# A nanobody against a helical patch on an SDR oxidoreductase

The starting design was a nanobody modelled against two helices and the nearby loops of its target, an SDR family oxidoreductase from Acidobacteriota. All structures and binding effects described here were computed, not measured, and may be mistaken.

Target sequence: MHRSKVHCHHSSRGHAIKGKAVILAGGSGGLGAAVAEGLAKAGAIPVIGYLRNRERAEGAGRRLSEKYGVTIPLVAGDILDASVRQQLIHRAEVAGELYGLVPLVGNPARIPIEKATERDLIESMRTNFIGPVLLARDFAAAAGDRDAAIVFISTMQATTVFSGSTTYAAAKAALTHTARILAKQWKIRVNVVAPGVNNAGMAEQSVQSGKYDSFIEKKVIPRFGRPEDVARAILFFLEPDNYITGQVLTVDGGLSLKM

Starting nanobody: QVQLVEYGGGSVQAGGYLRLSCVASGSTFSIFYRGWYRQAPGKERELVASIFSPGTTGYADSVKGRFTISRDNAKNTVYLQMNSLKPEDTAVYYCAANLLSSIGERYWGQGTQVTVSS

Predicted starting complex, target first:
Amino acid sequence: MHRSKVHCHHSSRGHAIKGKAVILAGGSGGLGAAVAEGLAKAGAIPVIGYLRNRERAEGAGRRLSEKYGVTIPLVAGDILDASVRQQLIHRAEVAGELYGLVPLVGNPARIPIEKATERDLIESMRTNFIGPVLLARDFAAAAGDRDAAIVFISTMQATTVFSGSTTYAAAKAALTHTARILAKQWKIRVNVVAPGVNNAGMAEQSVQSGKYDSFIEKKVIPRFGRPEDVARAILFFLEPDNYITGQVLTVDGGLSLKM
Amino acid sequence: QVQLVEYGGGSVQAGGYLRLSCVASGSTFSIFYRGWYRQAPGKERELVASIFSPGTTGYADSVKGRFTISRDNAKNTVYLQMNSLKPEDTAVYYCAANLLSSIGERYWGQGTQVTVSS
Repeated sequence: MHRSKVHCHHSSRGHAIKGKAVILAGGSGGLGAAVAEGLAKAGAIPVIGYLRNRERAEGAGRRLSEKYGVTIPLVAGDILDASVRQQLIHRAEVAGELYGLVPLVGNPARIPIEKATERDLIESMRTNFIGPVLLARDFAAAAGDRDAAIVFISTMQATTVFSGSTTYAAAKAALTHTARILAKQWKIRVNVVAPGVNNAGMAEQSVQSGKYDSFIEKKVIPRFGRPEDVARAILFFLEPDNYITGQVLTVDGGLSLKM
Repeated sequence: QVQLVEYGGGSVQAGGYLRLSCVASGSTFSIFYRGWYRQAPGKERELVASIFSPGTTGYADSVKGRFTISRDNAKNTVYLQMNSLKPEDTAVYYCAANLLSSIGERYWGQGTQVTVSS
């Protein structure tokens, strides 16, 4: 008997994730906070990784703990550092059943290809692709024969030709394809959510600057995305006993269909 | 394939100490993770201490400051030094290993009994 599944008493259907720990690398931002709330509401244990903003991460953890009665482990550091990846995994396994991973980190680093240095390209790959993939490998190795799920965050720009986003879109295209390979190779379910233009996270400043307002004015999309729009898709893929793997779900209000 | 054997279990009085060892044999070069787990009668197996290949260690809250995980790579062995033992530490202790070459697998030892008398 390797691991016995504790009979969680299901007092309400749809809370099969209760007691399961889910690692949210980059979990203190808008999307991360929305995912963490959905997990905590379902009785799961979000494990929040953050790089720079300790106050925001601690505030999110306190709010969720007070509202839902769960302890929210926090881990500071860059997931490119092996010790940070390993601490995320350790804290998750101590907190509950090591179950889920959502690498939310990314840097849109929108540098025109005409001005990009080799270093710029390497750094984009490290942040947007290599870190998430190494975390996923370390997580999958630690999960062993457990039921587990990974949700990578890509972008509609990785599956649609989108001018001006070469380095970011290329890294996310690599991530998207890698996710499909890993879903084939591993028993762990691996899926991808590909957001469009959201008024949150990496796109927040661009949206608030008015850069994308023409999409609304010309009725290309009815509105910008919200963290909750994307979080629902992530939580859907995280449901235990899910029959879905290797899939890419675009959450963009139809934008990729009209370009 | 990896085989794991635990040594060092036994009976001690509360406040005592024990040192467990877990010897790995077989294809050990790709071991990424070694862990100590314990299971008391009627309870689920729980993580006690872990060590990753680069050296990062972690501990369950209930054993922090009392237990220390360490390793000897030349002997393919991990150790669990258990100090200030309490009756609630009584359990079968298992070591586990996970390999990068076989993601989706976890290898277990047969376990060693630790009994702490009050």

Residues are numbered sequentially along each chain, not by an antibody scheme.

The binder's CDR2 lay along the target helix carrying Q86, I89, H90 and E93, and binder framework residues Y37 and L47 also met that glutamate. CDR3 covered the other helix, around target R137 to A142, and reached target W186 in a loop. From CDR1, binder F32 rested on target D138 and A141. Each trial edited the best binder so far, called the reference, and was compared with it.

## CDR2 along the Q86 helix

Trial 1 made the edit F52L, and predicted binding was much weaker. The ring of binder F52 had rested against target Q86 and I89, whereas the leucine variant could not be placed reliably. The smaller side chain may have covered too little of the helix to anchor CDR2 as it then sat.

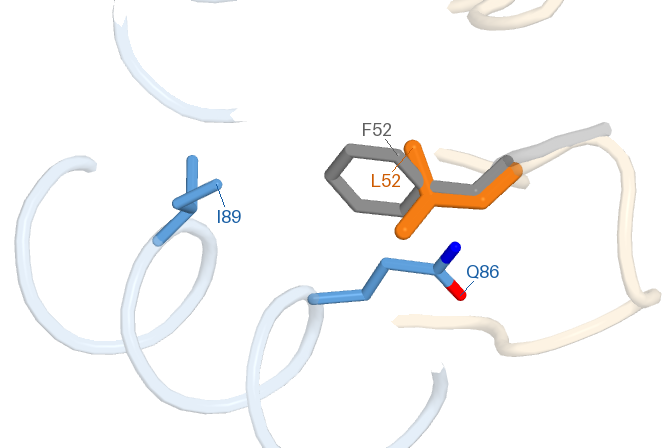
F52L overlaid on the reference pose beside target Q86 and I89, with the old side chain gray, the new one orange and target residues blue. Throughout, dashed lines are the polar contacts of just the one model drawn; some don't hold up in repeat predictions, and the text doesn't count them.

In trial 2, P54L left predicted binding about the same. Proline had touched only target Q86, and leucine reached target A82 as well. Binder N98 gained a hydrogen bond to the backbone of target A142, but the bonds from binder S50 to target H90 and from the binder T57 backbone to target Q87 disappeared. Gains and losses may have cancelled, and the edit was not kept.

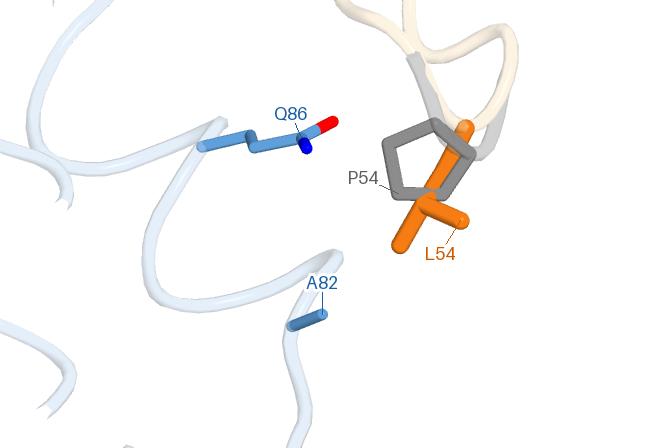
P54L beside target A82 and Q86.

F52I, in trial 3, had a strongly negative predicted effect. With isoleucine replacing the ring that had lain on target Q86 and I89, no dependable binding geometry emerged. Hydrophobic character alone was apparently not enough at this position in the starting design.

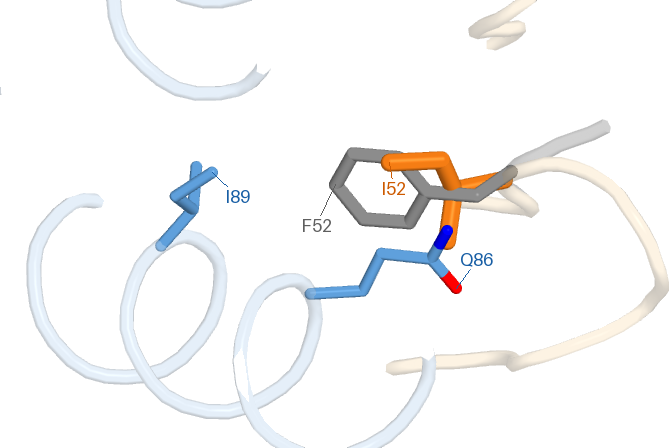
F52I superimposed on the reference pose, with target Q86 and I89.

## CDR3 and CDR1 around the A141 helix

Trial 4 combined I103W with G104Q, and predicted binding became far weaker. Binder I103 had nestled among target A140, A141 and W186, while binder G104 grazed target G144 and D145. The variant's placement was uncertain. Both edits added bulk, so crowding was plausible, but neither could be blamed individually.

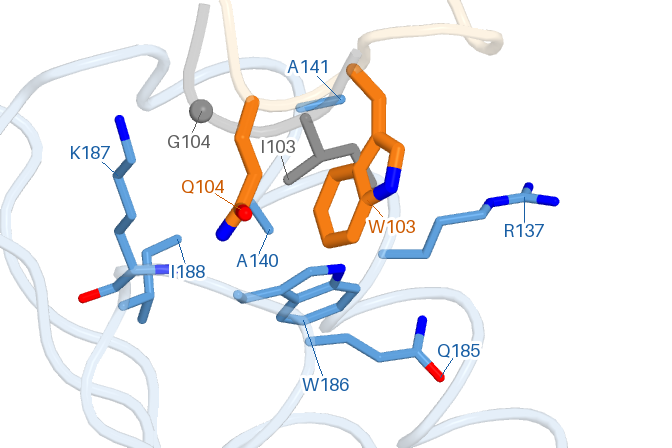
I103W and G104Q overlaid on the reference pose, among target residues including A140, A141 and W186.

The predicted effect of R106K in trial 5 was negative. Arginine had formed a salt bridge with target E93 and a hydrogen bond to the backbone of target A142, despite lying near the positive charge of target R146. Lysine lost both interactions and kept the unfavorable neighbor, although binder F52 gained a contact with target A142. Arginine's longer reach and multiple hydrogen-bond donors probably mattered beyond its charge.

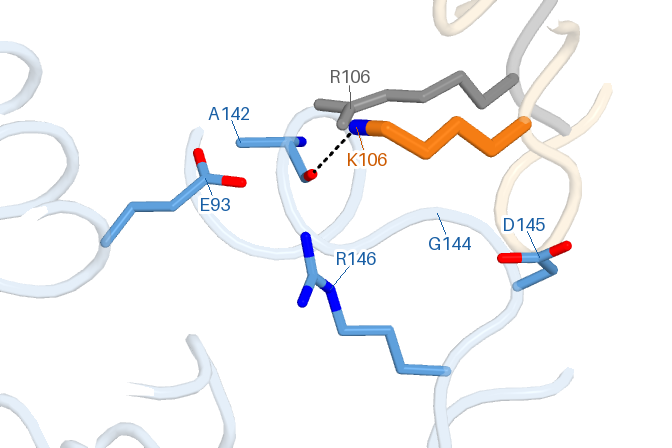
R106K with target E93, A142, G144, D145 and R146.

Trial 6 introduced L100F, which made predicted binding much weaker. Leucine had leaned on target R137, a residue whose long side chain offers nonpolar surface below its charged tip. The phenylalanine variant had no trustworthy pose, perhaps because a broad, rigid ring fitted that space poorly.

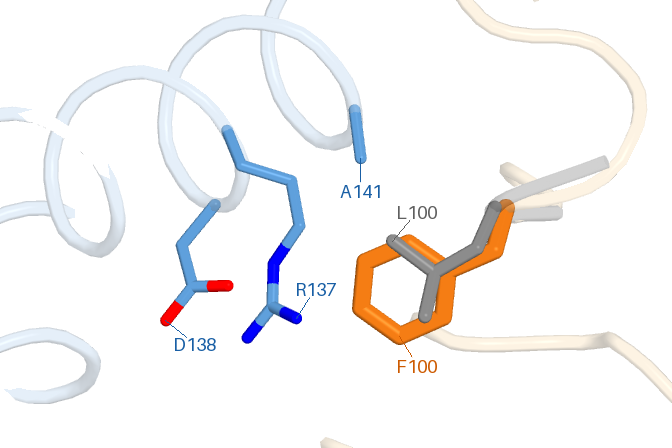
L100F near target R137, D138 and A141.

For F32R, in trial 7, the predicted effect was large and negative. Binder F32 had covered target D138 and A141, and with arginine there the complex could not be modelled with confidence. A nearby aspartate can make arginine look attractive, but a salt bridge needs suitable geometry, and this spot seemed to prefer a flat nonpolar face.

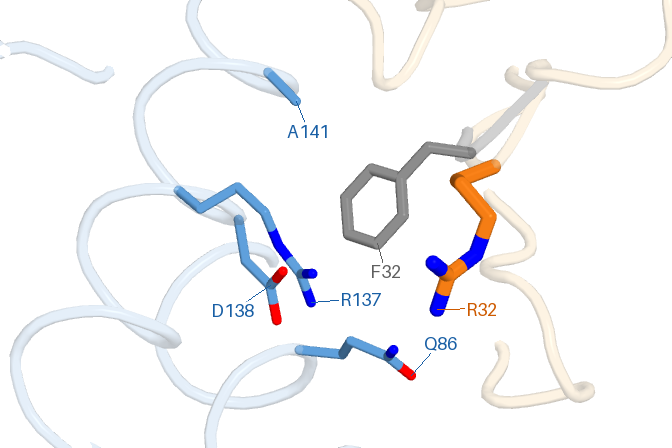
F32R laid onto the reference pose, with target Q86, R137, D138 and A141.

Trial 8 tested N98I and gave far weaker predicted binding. Asparagine had both touched target A141 and hydrogen-bonded to its backbone. An isoleucine side chain cannot make that bond, which may explain why the variant found no convincing position. The starting design remained the reference.

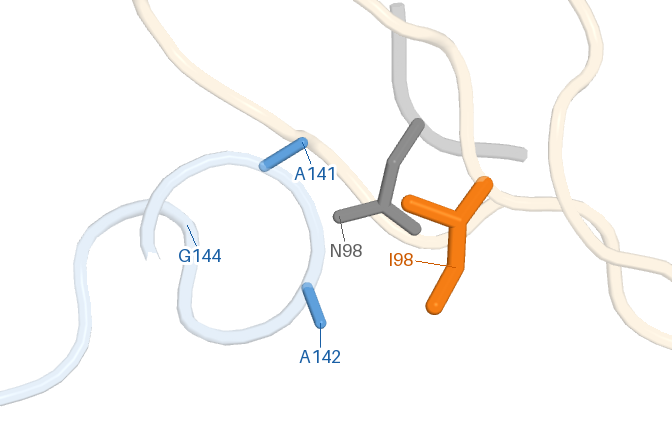
N98I beside target A141, A142 and G144.

## The Q86 helix and the G144 loop

Trial 9 paired P54L with E105K, and predicted binding was stronger. Where proline had met only target Q86, binder L54 spread over target A82, S83 and Q86, and its backbone hydrogen-bonded to that glutamine. Binder position 105 stayed peripheral, with glutamate brushing target G144 and K187 and lysine brushing target G144 and D145.

Other contacts shifted too. Binder F32 reached target Q86, while binder Y33 packed against target E93 and binder S50 hydrogen-bonded to it. Hydrogen bonds from binder Y37, S50 and T56 to target E93, H90 and Q86, respectively, were lost. Lysine may have suited the neighborhood of target D145 and K187 better than glutamate. However, P54L alone had changed little and E105K was never tried alone, so the credit belonged to the pair. Both edits entered the reference.

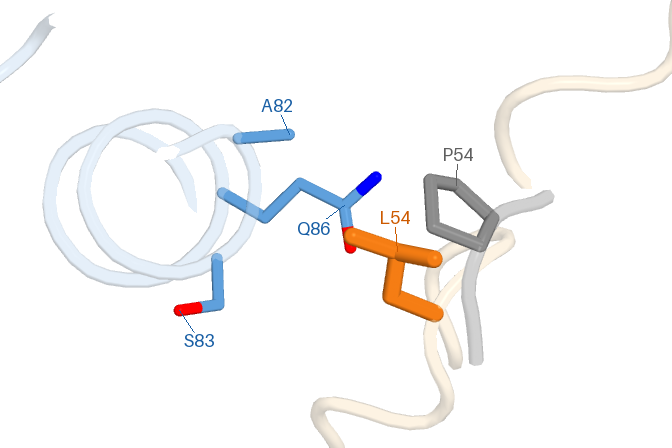
P54L with target A82, S83 and Q86.

Y33L and T57N came together in trial 10, with a strongly negative predicted effect. In the reference, binder Y33 lay against target E93 and hydrogen-bonded to it, and the backbone of binder T57 bonded to target H90. The variant yielded no reliable pose. Leucine lacks tyrosine's hydroxyl, and asparagine might have shifted the CDR2 backbone, but the trial could not separate these possibilities.

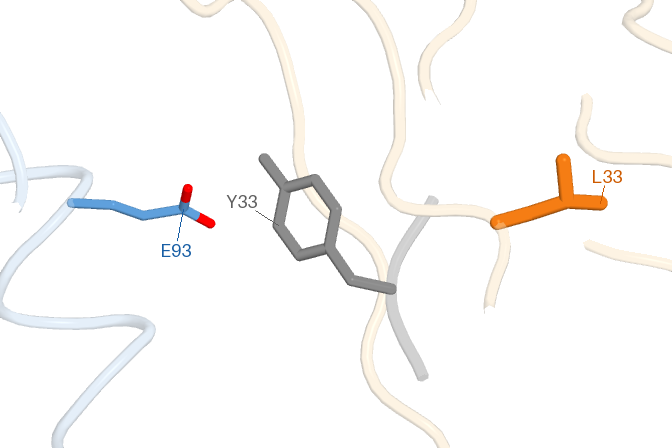
Y33L superimposed on the reference pose next to target E93.

In trial 11, F32Q with G104D left predicted binding much weaker. Binder F32 had spanned target Q86, D138 and A141, and binder G104 had skimmed target G144 and D145. The new contacts were too uncertain to read. Losing the ring, placing an acid near target D145, or both could have been responsible.

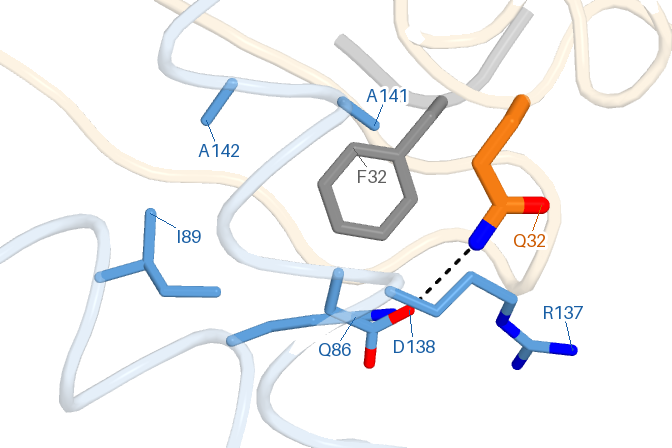
F32Q among target Q86, I89, R137, D138, A141 and A142.

Trial 12 made the single edit G104A, and the predicted effect was sharply negative. Glycine had made only glancing contact with target G144 and D145, yet one added methyl group left the binder without a credible placement. The contacts did not explain this. Glycine may have allowed a backbone shape or close approach that other residues could not, which would also fit the paired trials containing G104Q and G104D.

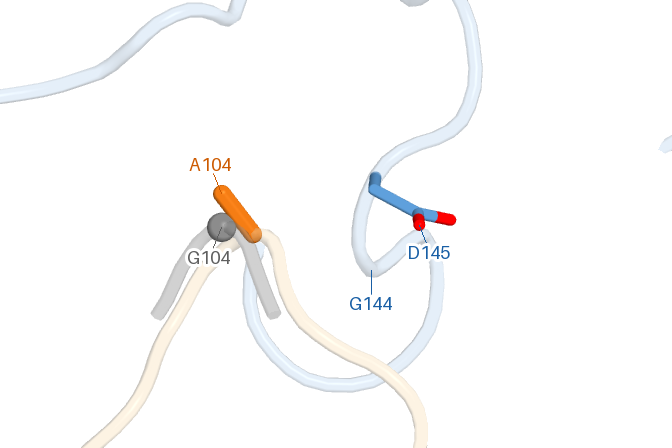
G104A beside target G144 and D145.

## CDR2 and CDR1 around I89 and H90

With G58N in trial 13, predicted binding was far weaker. Glycine had scarcely reached target H90 and V94, whereas asparagine lay against that histidine and hydrogen-bonded to it. Meanwhile, target E93 lost its packing with binder Y33 and its bond to binder S50, and the binder L54 backbone let go of target Q86. The added side chain may have displaced its neighbors, a reminder to judge a new hydrogen bond alongside everything else that moves.

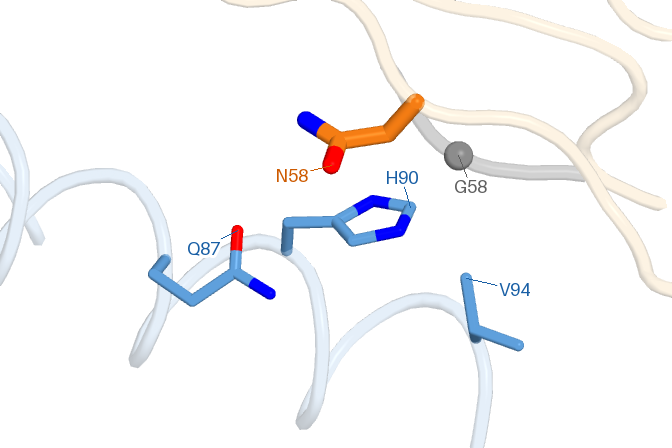
G58N with target Q87, H90 and V94.

Trial 14 applied F52L to the reference carrying L54 and K105, and the predicted effect was positive. Phenylalanine had contacted target Q86, I89 and H90, while leucine kept Q86 and I89 only, so the contacts alone did not account for the gain. The same edit had been strongly negative in trial 1. Perhaps the interface as rearranged by P54L and E105K no longer depended on the ring and accommodated a smaller side chain more comfortably. F52L was carried forward.

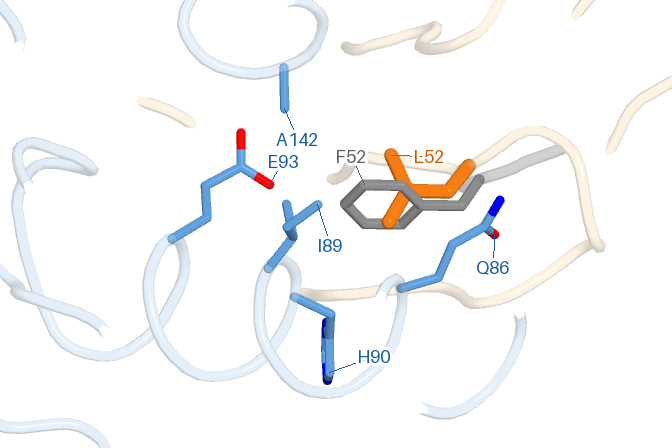
F52L among target Q86, I89, H90, E93 and A142.

F32M, the edit in trial 15, produced much weaker predicted binding. Binder F32 had bridged the helices, touching target Q86 and I89 on one and D138 and A141 on the other. Methionine held only the latter pair, and binder L52 also lost contact with target I89. A flexible nonpolar chain seemed unable to replace the breadth of the ring.

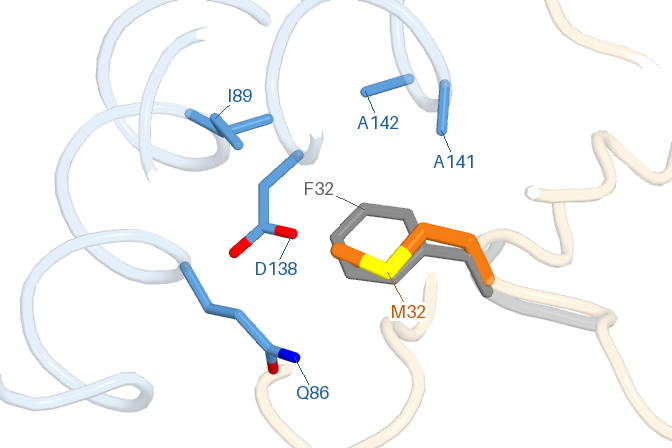
F32M with target Q86, I89, D138, A141 and A142.

Trial 16 joined S50N and L54Q, for a large negative predicted effect. Asparagine preserved serine's hydrogen bond to target E93. Glutamine kept leucine's contacts with target A82 and Q86, including the backbone bond, but lost target S83, while binder T56 gained a contact with target Q87. These modest shifts did not explain so large a change, and neither edit was isolated or kept.

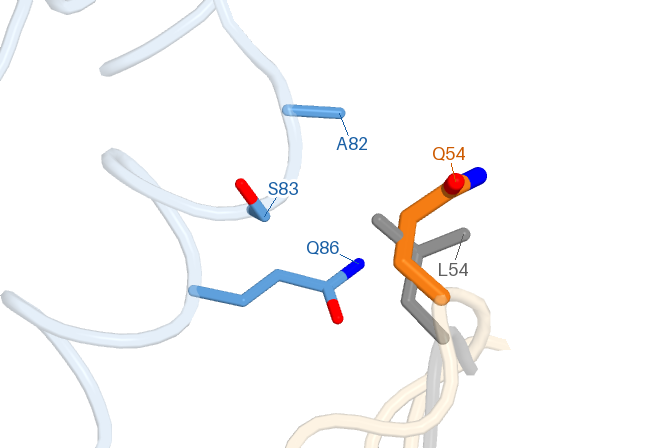
L54Q beside target A82, S83 and Q86.

## The interface as a whole

The best design came from trial 14 and carried F52L, P54L and E105K. Its interface was modelled with confidence, and its predicted binding was far stronger than that of the starting nanobody.

Final nanobody: QVQLVEYGGGSVQAGGYLRLSCVASGSTFSIFYRGWYRQAPGKERELVASILSLGTTGYADSVKGRFTISRDNAKNTVYLQMNSLKPEDTAVYYCAANLLSSIGKRYWGQGTQVTVSS

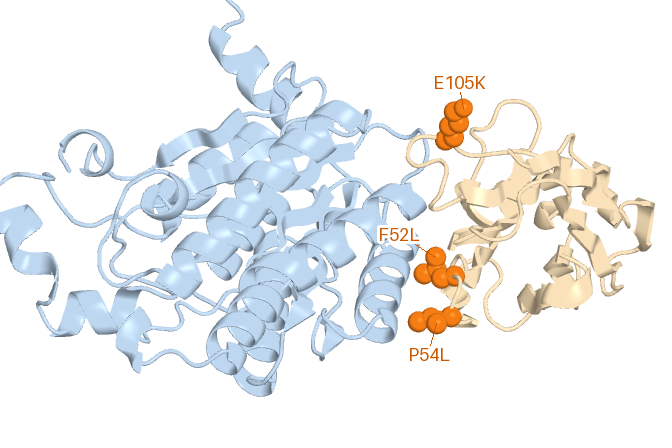
The whole final complex, with the target pale blue, the binder pale orange and the side chains that differ from the start as orange spheres.

Between the target's helices, the predictions favored phenylalanine at binder position 32 over every replacement tried. Along the Q86 helix, they favored leucine at binder 54, together with lysine at the peripheral position 105, and leucine at 52 only once that pair was present. In the preferred arrangement, the hydroxyl-bearing binder residues Y33 and S50 hydrogen-bonded to target E93.

Around the A141 helix, the predictions favored aliphatic side chains, with binder L100 on target R137 and binder I103 on target A140, A141 and W186. They also favored keeping binder N98 and R106 as hydrogen-bond partners for the target backbone. They argued against larger rings in place of those aliphatic residues, against giving up those hydrogen bonds, and against adding side chains at binder G58 or G104, however lightly those glycines touched the target.